# Substitutions in a minibinder against ComK

The target is the competence protein ComK from Bacillus.

Target sequence: MKVKDKYIIHADSLALLPYFNEDGDLFTIVIERNRHFQIRKSPKRIILDNCHFHGYTLKEKLAAAREVLLQQHTPVCISAYFKLCFFPSKSIEAEDCYWFSQRGVKQITPHERGCVIVLVNGKKILIEKSPKQLAQLFKNATDLLYSFGTWQDKLGTRPYIAEDHSSYEDTNDNSKEDDSEW

Starting minibinder sequence: MKYTLEELKEKYQDFVRRYHENYDDDDEDSKEDLEELIELLKKVLKELKDFDDDELKDHMKRFLDYIEDLQ

Co-folded model of the target and the binder:
């Protein structure tokens, strides 16, 4: 069976797991809400290609995130419109770097060897980082997404409450027409 | 036109899912599925002309261009 080499990130894309095949090639196991499969590209290459699909370079996306977050390990917002933002588990230059959708994370729990990310589909992934460290990376992705929503609300008319959170809470300005502060 | 803007946003996600579930360039039946998807995307883009949402139009158009290049 042929392993495909193209993948477009979408709302069901939860995680990109590094996978070395028998020949030592770095592929990705893509975890979606209802299935998983391999892509014959590295996780970083999938992220880069999806930036290009949306008209941006990865370098541009990282620079924009650093300006917003003032952080070293920045997430990559693939589509602010669909709220598709992925954060890396470590340096993006590491071959064993995992990528997680901000919207795909249900919880982060402690484990003897670090922590476990529980995805919204119930899949559990062990990460060798403290729960606090990984929670900060997740928070950076949340903050980046929120910055785009807040900016859009101040320019737009009636704010759109996040599609995936009918009761989205973490914003003080989500209840009114353009009542956001400038 | 029978769809709300929210339903059309979800159709974008459905189209991407359908592409990933069905397309295999080694399978002749998947090329026919891709042609059907292209026609659906074109119909949705026509319906989107009645909406003031350029972001969704851009996403749909980029995806259409992407899958047409697979032909």
């Amino acid at each position: 069976m042929k392993v495909k080499d193209k993948y477009i990130i979408h709302a069901d894309s939860l995680a990109l797991l590094p996978y070395f095949n028998e020949d030592g090639d770095l592929f990705t196991i893509v975890i979606e809400r209802n299935r998983h499969f391999q892509i014959r590209k590295s996780p970083k290459r999938i992220i880069l290609d999806n930036c290009h699909f949306h008209g941006y370079t990865l370098k541009e996306k990282l620079a924009a995130a650093r300006e917003v977050l003032l952080q070293q390990h920045t997430p990559v917002c693939i589509s602010a419109y669909f709220k598709l933002c992925f954060f890396p588990s470590k340096s993006i230059e590491a071959e064993d770097c995992y990528w997680f959708s901000q919207r795909g994370v249900k919880q982060i729990t402690p484990h003897e060897r670090g922590c476990v990310i529980v995805l919204v589909n119930g899949k559990k992934i062990l990460i060798e980082k403290s729960p606090k460290q990984l929670a900060q990376l997740f928070k950076n992705a949340t903050d980046l997404l929120y910055s785009f929503g807040t900016w859009q609300d101040k320019l737009g008319t009636r704010p759109y409450i996040a599609e995936d959170h009918s009761s989205y809470e973490d914003t003080n300005d989500n209840s009114k027409e353009d009542d956001s502060e400038w | 036109m029978k769809y709300t803007l929210e339903e059309l946003k979800e159709k974008y996600q459905d189209f991407v899912r359908r592409y990933h579930e069905n397309y295999d360039d080694d399978d002749e039946d998947s090329k026919e599925d891709l042609e059907e998807l292209i026609e659906l995307l074109k119909k949705v883009l026509k319906e989107l002309k009645d909406f003031d949402d350029d972001e969704l139009k851009d996403h749909m158009k980029r995806f259409l261009d992407y899958i047409e290049d697979l032909q």

All structures and binding changes here are computed predictions, not laboratory measurements.

## Q13M and R17H

In the binder's first helix, Gln13 hydrogen-bonds to the backbone of target Ala11 and rests against Ala11 and Phe82, while Arg17 forms a salt bridge with target Asp12. With Q13M and R17H, the modelled complex seems far more loosely bound. The mutant has no reliable pose. Losing either polar interaction could be responsible, and the starting sequence remains the working design.

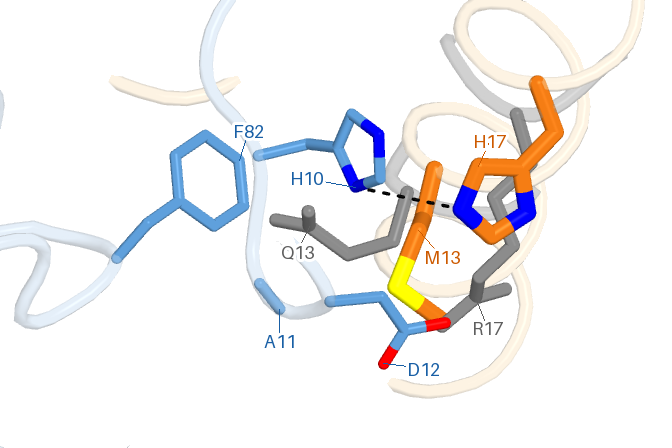
Q13M and R17H near target His10, Ala11, Asp12 and Phe82, with old side chains gray, new ones orange and target residues blue. Throughout, dashed lines are the polar contacts of just the one model drawn; some don't hold up in repeat predictions, and the text doesn't count them.

## E6Y and V16N

Also in the first helix, Glu6 has no steady target contact, whereas Val16 lies against target Ile8 and His10. As a result of E6Y and V16N, much predicted affinity is lost. No dependable pose emerges, and both are dropped. A polar amide beside hydrophobic Ile8 is the likelier problem, though neither substitution is tested alone.

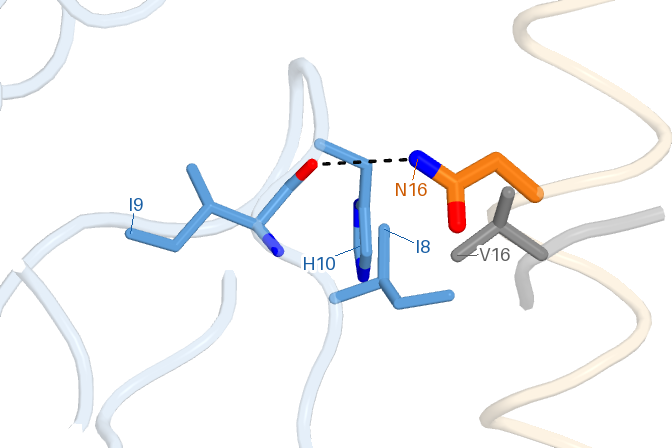
V16N beside target Ile8, Ile9 and His10.

## Y66F

Tyr66, in the binder's third helix, touches target Lys6, Ile8 and Phe53. The Y66F substitution boosts predicted affinity, and this mutant becomes the working design. Phe66 keeps the same partners, while binder His59 gains contact with target His54 and binder Phe63 leaves Ile8. The largely nonpolar patch may prefer a ring without a hydroxyl, which is costly to remove from water.

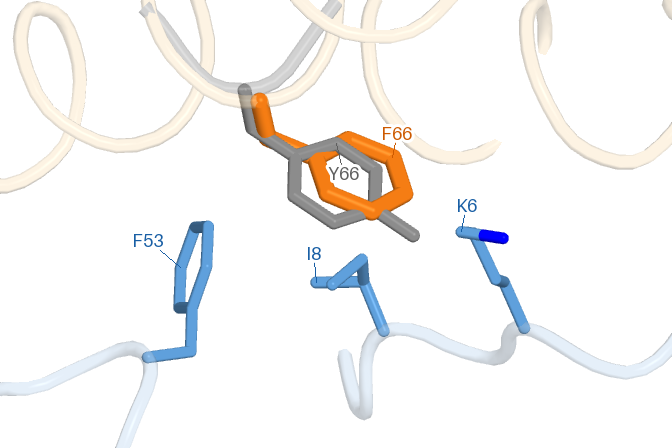
Y66F among target Lys6, Ile8 and Phe53.

## F66L

The binder's Phe66 now spans target Lys6, Ile8 and Phe53. With F66L, the modelled complex seems much more loosely bound, so phenylalanine stays. Leu66 reaches Ile8 and Phe53 but not Lys6, and binder Phe63 trades Phe53 for Ile8. Hydrophobicity alone appears insufficient: a broad aromatic ring probably fills this space better.

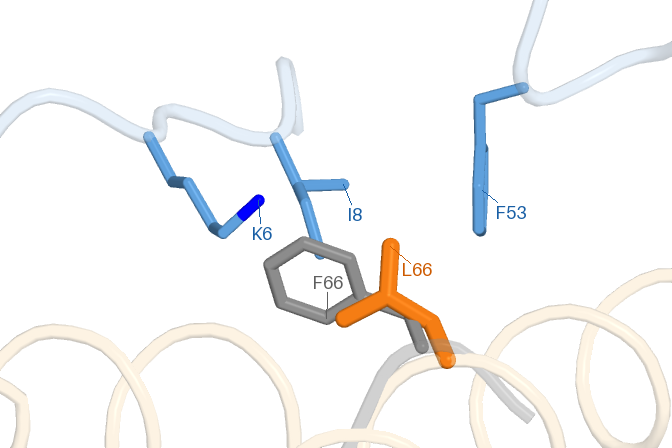
F66L with target Lys6, Ile8 and Phe53.

## Y19F and H20N

In the first helix, Tyr19 only grazes target Lys6. Binder His20 contacts target Tyr7 and Ile8, hydrogen-bonds to the Ile8 backbone, and makes backbone hydrogen bonds with Lys4 and Arg35. As a result of Y19F and H20N, predicted affinity is gained, and both enter the working design.

Phe19 settles against Lys6 and Ile8. Asn20 keeps the Tyr7 contact and the bond to the Ile8 backbone, while binder Glu21 takes over bonding to Lys4. Better nonpolar packing, a more compact hydrogen-bonding group, or both may explain the gain.

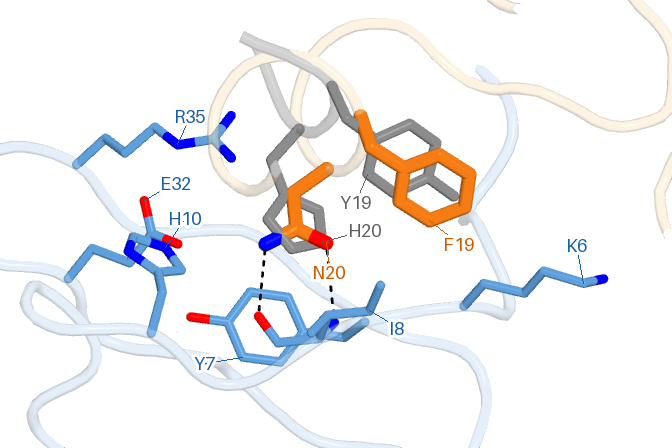
Y19F and H20N near target Lys6, Tyr7, Ile8, His10, Glu32 and Arg35.

## D24E

Asp24, in the loop after the binder's first helix, just brushes target Lys4. The D24E substitution leaves predicted affinity about the same and is not kept. The longer Glu24 lies against Lys4, but binder Tyr23 loses its backbone hydrogen bond there, so the changes may cancel.

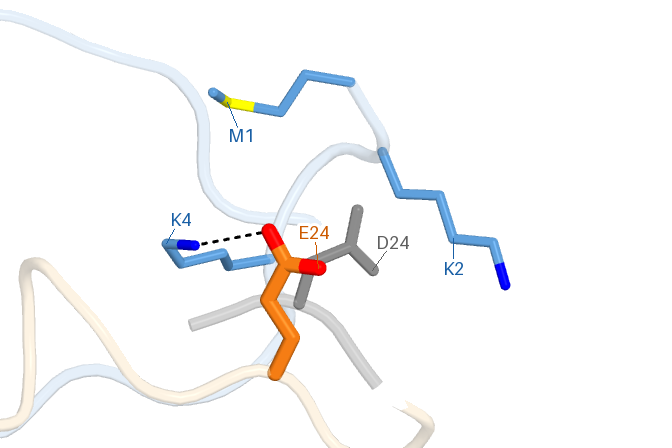
D24E near target Met1, Lys2 and Lys4.

## F19V and R62M

Binder Phe19 covers target Lys6 and Ile8, and Arg62 in the third helix leans on target His54. With F19V and R62M, the modelled complex seems far more loosely bound, and neither is retained. Met62 still meets His54, but Val19 has no steady target contact. The missing ring is a plausible cause, although the pair cannot be separated.

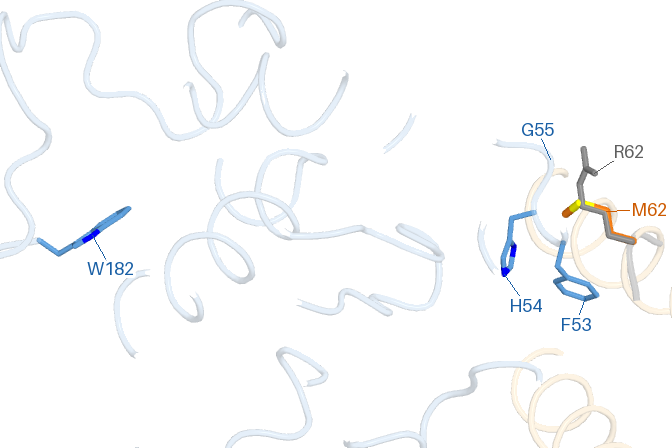
R62M near target Phe53, His54, Gly55 and Trp182.

## D25E

The binder's loop residue Asp25 forms a salt bridge with target Lys6 but also sits near the like-charged target Asp5. As a result of D25E, predicted affinity is neither appreciably gained nor lost, and Asp25 stays. Glu25 remains near Asp5 and gives up the salt bridge, suggesting that this ion pair contributes little.

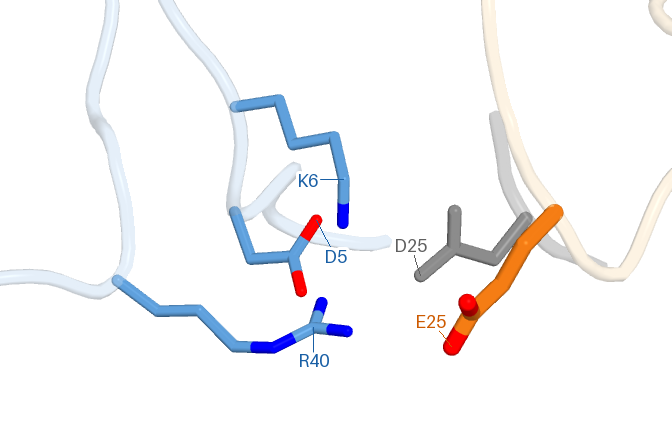
D25E near target Asp5, Lys6 and Arg40.

## K9M

Lys9, in the first helix, rests on target Tyr81 and Phe82. The K9M substitution largely spares predicted affinity, leaving the working design unchanged. Met9 keeps both contacts and also reaches target Leu155. The aromatic rings probably use the side chain's nonpolar length, which both residues supply, more than its charge.

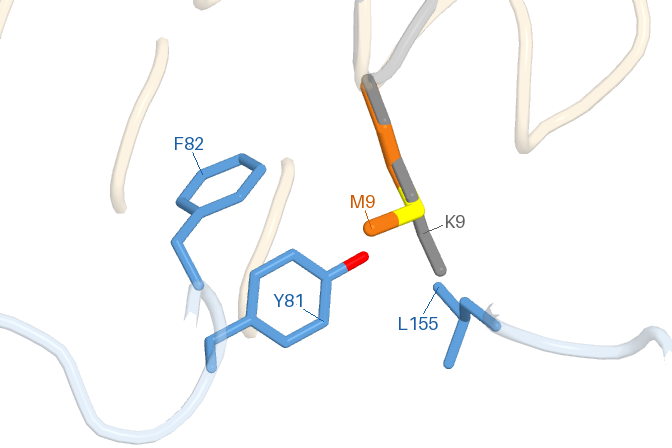
K9M beside target Tyr81, Phe82 and Leu155.

## Y12L

One turn along the binder helix, Tyr12 contacts target Phe82. With Y12L, the modelled complex seems more loosely bound, so tyrosine remains. Leu12 still touches Phe82, and the contacts alone do not explain the decline. A ring may simply cover more of its aromatic partner.

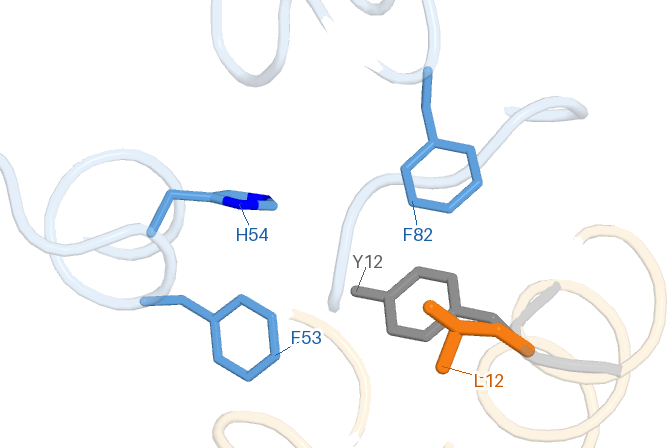
Y12L near target Phe53, His54 and Phe82.

## N20F

Binder Asn20 lies against target Tyr7 and hydrogen-bonds to the Ile8 backbone. As a result of N20F, a great deal of predicted affinity is lost. The mutant cannot be placed with confidence and is discarded. Phenylalanine is bulkier, and its side chain cannot form that hydrogen bond.

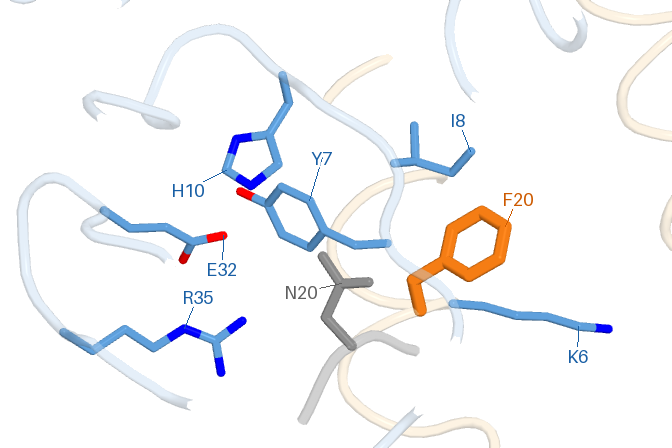
N20F among target Lys6, Tyr7, Ile8, His10, Glu32 and Arg35.

## D53Y and F63D

Asp53, in the loop before the binder's third helix, touches and hydrogen-bonds to target Tyr81. Phe63, within that helix, contacts target Ile8 and Phe53. Together, D53Y and F63D severely compromise predicted affinity and are set aside. The pose shifts, neither new residue holds a steady target contact, and binder Glu55 and Leu56 leave Tyr81. Losing the hydrogen bond or placing charge against a hydrophobic patch could each account for this.

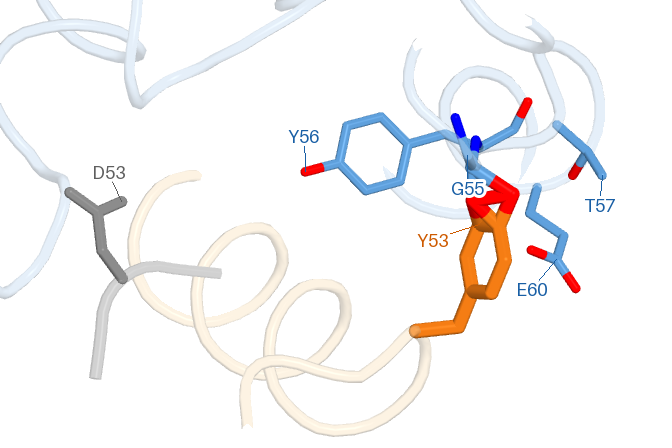
D53Y near target Gly55, Tyr56, Thr57 and Glu60, with the old binder laid onto the new pose.

## D53E and E55M

Binder Asp53 bonds to target Tyr81, and Glu55 in the third helix rests against the same ring. With D53E and E55M, the modelled complex seems much more loosely bound, so both are dropped. The binder moves, both positions lose steady contact, and its Leu56 also leaves Tyr81. The fit around this tyrosine may depend on aspartate's short reach, but E55M could equally be at fault.

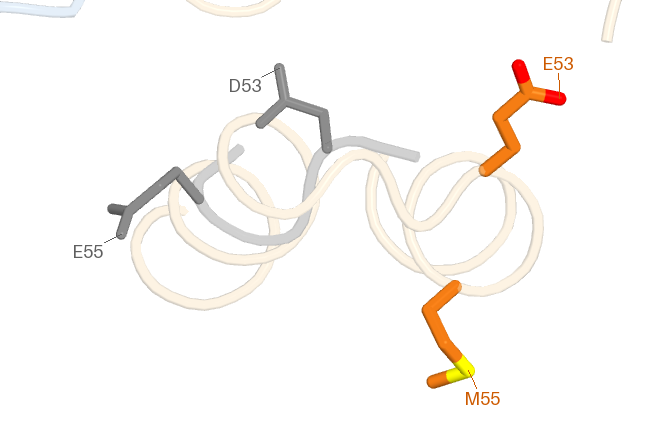
D53E and E55M, with the old binder laid onto the new pose and no target residue near enough to draw.

## N20K

The working design still uses Asn20 to contact target Tyr7 and bond to the Ile8 backbone. As a result of N20K, predicted affinity falls sharply. No trustworthy pose is found, and asparagine stays. Lysine can donate hydrogen bonds, but it is probably too long here, and its charge may be unwelcome near target Arg35.

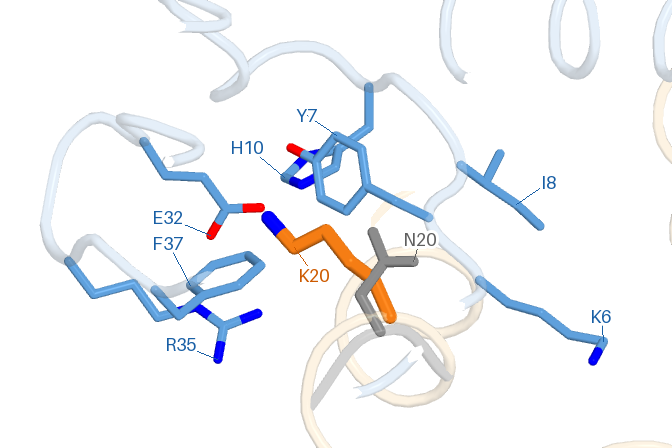
N20K laid onto the earlier design's pose, near target Lys6, Tyr7, Ile8, His10, Glu32, Arg35 and Phe37.

## V16M and H59N

Binder Val16 touches target Ile8 and His10. His59, in the third helix, hydrogen-bonds to target Ser79 and sits against Tyr81 and Phe82. The V16M and H59N substitutions compromise predicted affinity and are not carried forward. Met16 keeps valine's partners. Asn59 retains Phe82 and bonds to target His54, but loses Ser79 and Tyr81. Those losses may matter, as may methionine's extra bulk.

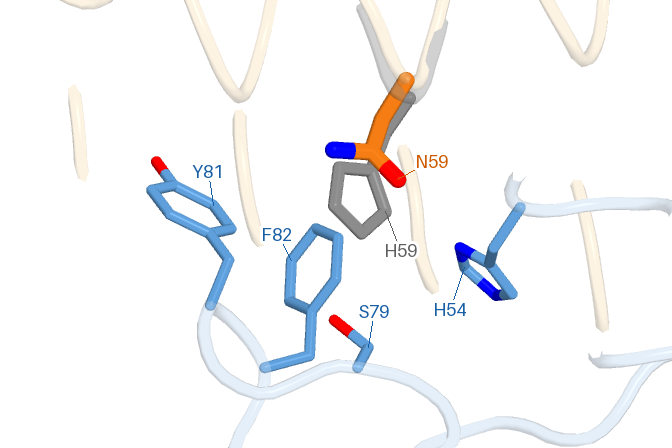
H59N among target His54, Ser79, Tyr81 and Phe82.

## R62N

The binder's Arg62 leans on target His54. With R62N, the modelled complex seems about as tightly bound, and the working design keeps arginine. Asn62 only skims target Phe53 and His54, so the long, charged side chain appears dispensable. This points toward F19V in the earlier paired mutant, without establishing it as the cause.

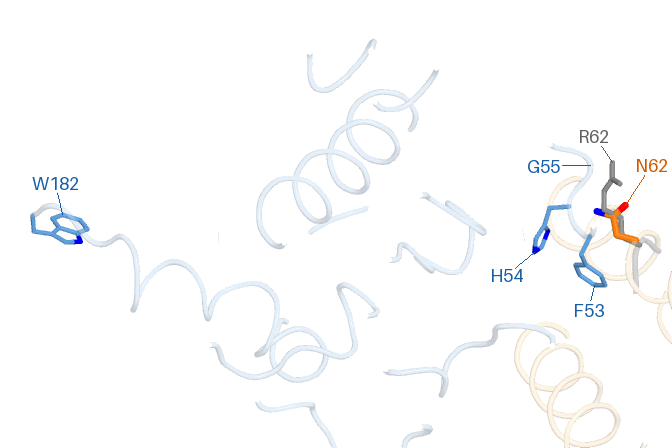
R62N near target Phe53, His54, Gly55 and Trp182.

## N20S

Binder Asn20 reaches the backbone of target Ile8 while touching Tyr7. As a result of N20S, predicted affinity is lost, and the mutant is passed over. Ser20 keeps Tyr7 and gains a backbone hydrogen bond with target Lys4, but the bond to Ile8 disappears. Serine is probably too short. Taken with phenylalanine and lysine, this suggests that both reach and polarity matter.

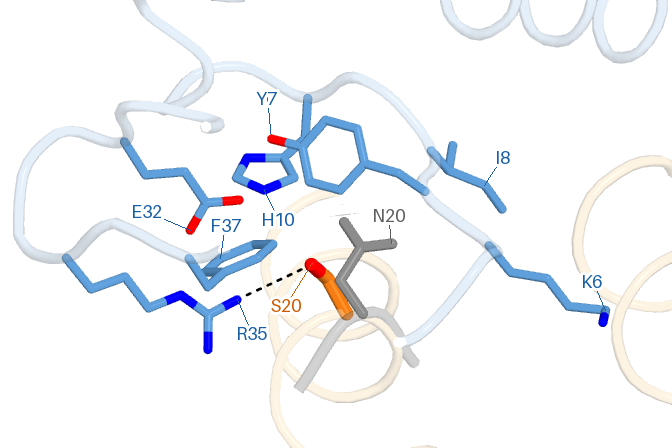
N20S near target Lys6, Tyr7, Ile8, His10, Glu32, Arg35 and Phe37.

## L56D

Leu56, in the binder's third helix, presses against target Tyr81. The L56D substitution badly compromises predicted affinity, so leucine stays. Asp56 makes no steady target contact, the pose shifts, and binder Asp53 loses its hydrogen bond to Tyr81. A short, charged side chain likely cannot replace leucine's nonpolar support for the ring.

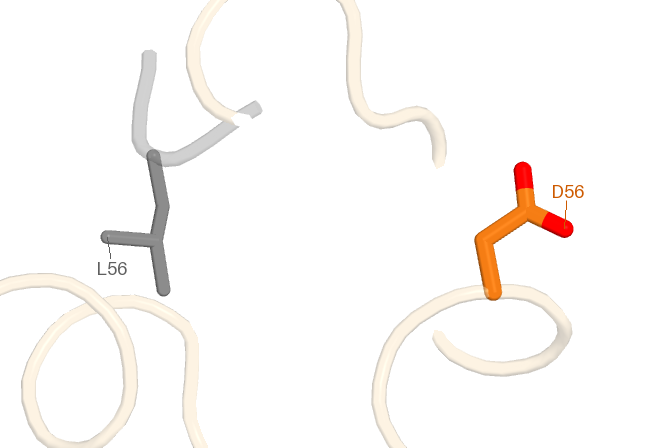
L56D, with the old binder laid onto the new pose and no target residue within drawing range.

## The final design

The best design overall carries Y19F, H20N and Y66F. It is predicted to bind far better than the starting sequence, with a confidently modelled interface.

Final sequence: MKYTLEELKEKYQDFVRRFNENYDDDDEDSKEDLEELIELLKKVLKELKDFDDDELKDHMKRFLDFIEDLQ

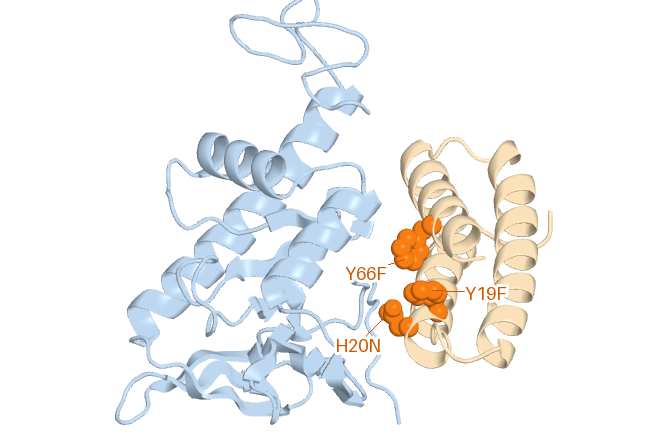
The final complex, with the target pale blue, the binder pale orange and side chains that differ from the start as orange spheres.

## What ComK wants from a binder

The predictions favor nonpolar cover over target Ile8 and Phe53. Phenylalanine at binder position 66 outperforms both tyrosine and leucine. Val16, Phe19 and Phe63 complete the patch, though each is tested only in paired substitutions.

Around target Tyr81 and Phe82, they favor an aromatic residue at binder position 12 and a hydrophobic one at 56. Paired mutants also argue for keeping binder Asp53, Glu55 and His59.

Along the target loop from Tyr7 to Asp12, the preference is for well-placed polar groups. Binder position 20 favors a compact side chain that reaches the Ile8 backbone, as asparagine does. Binder Gln13 and Arg17, judged together, are best retained.

Binder positions 9, 24, 25 and 62 tolerate the single substitutions tried, without clear benefit. The changes to avoid, by these predictions, are introducing charge at hydrophobic contacts, shrinking the aromatic rings, and making position 20 bulky, long or too short.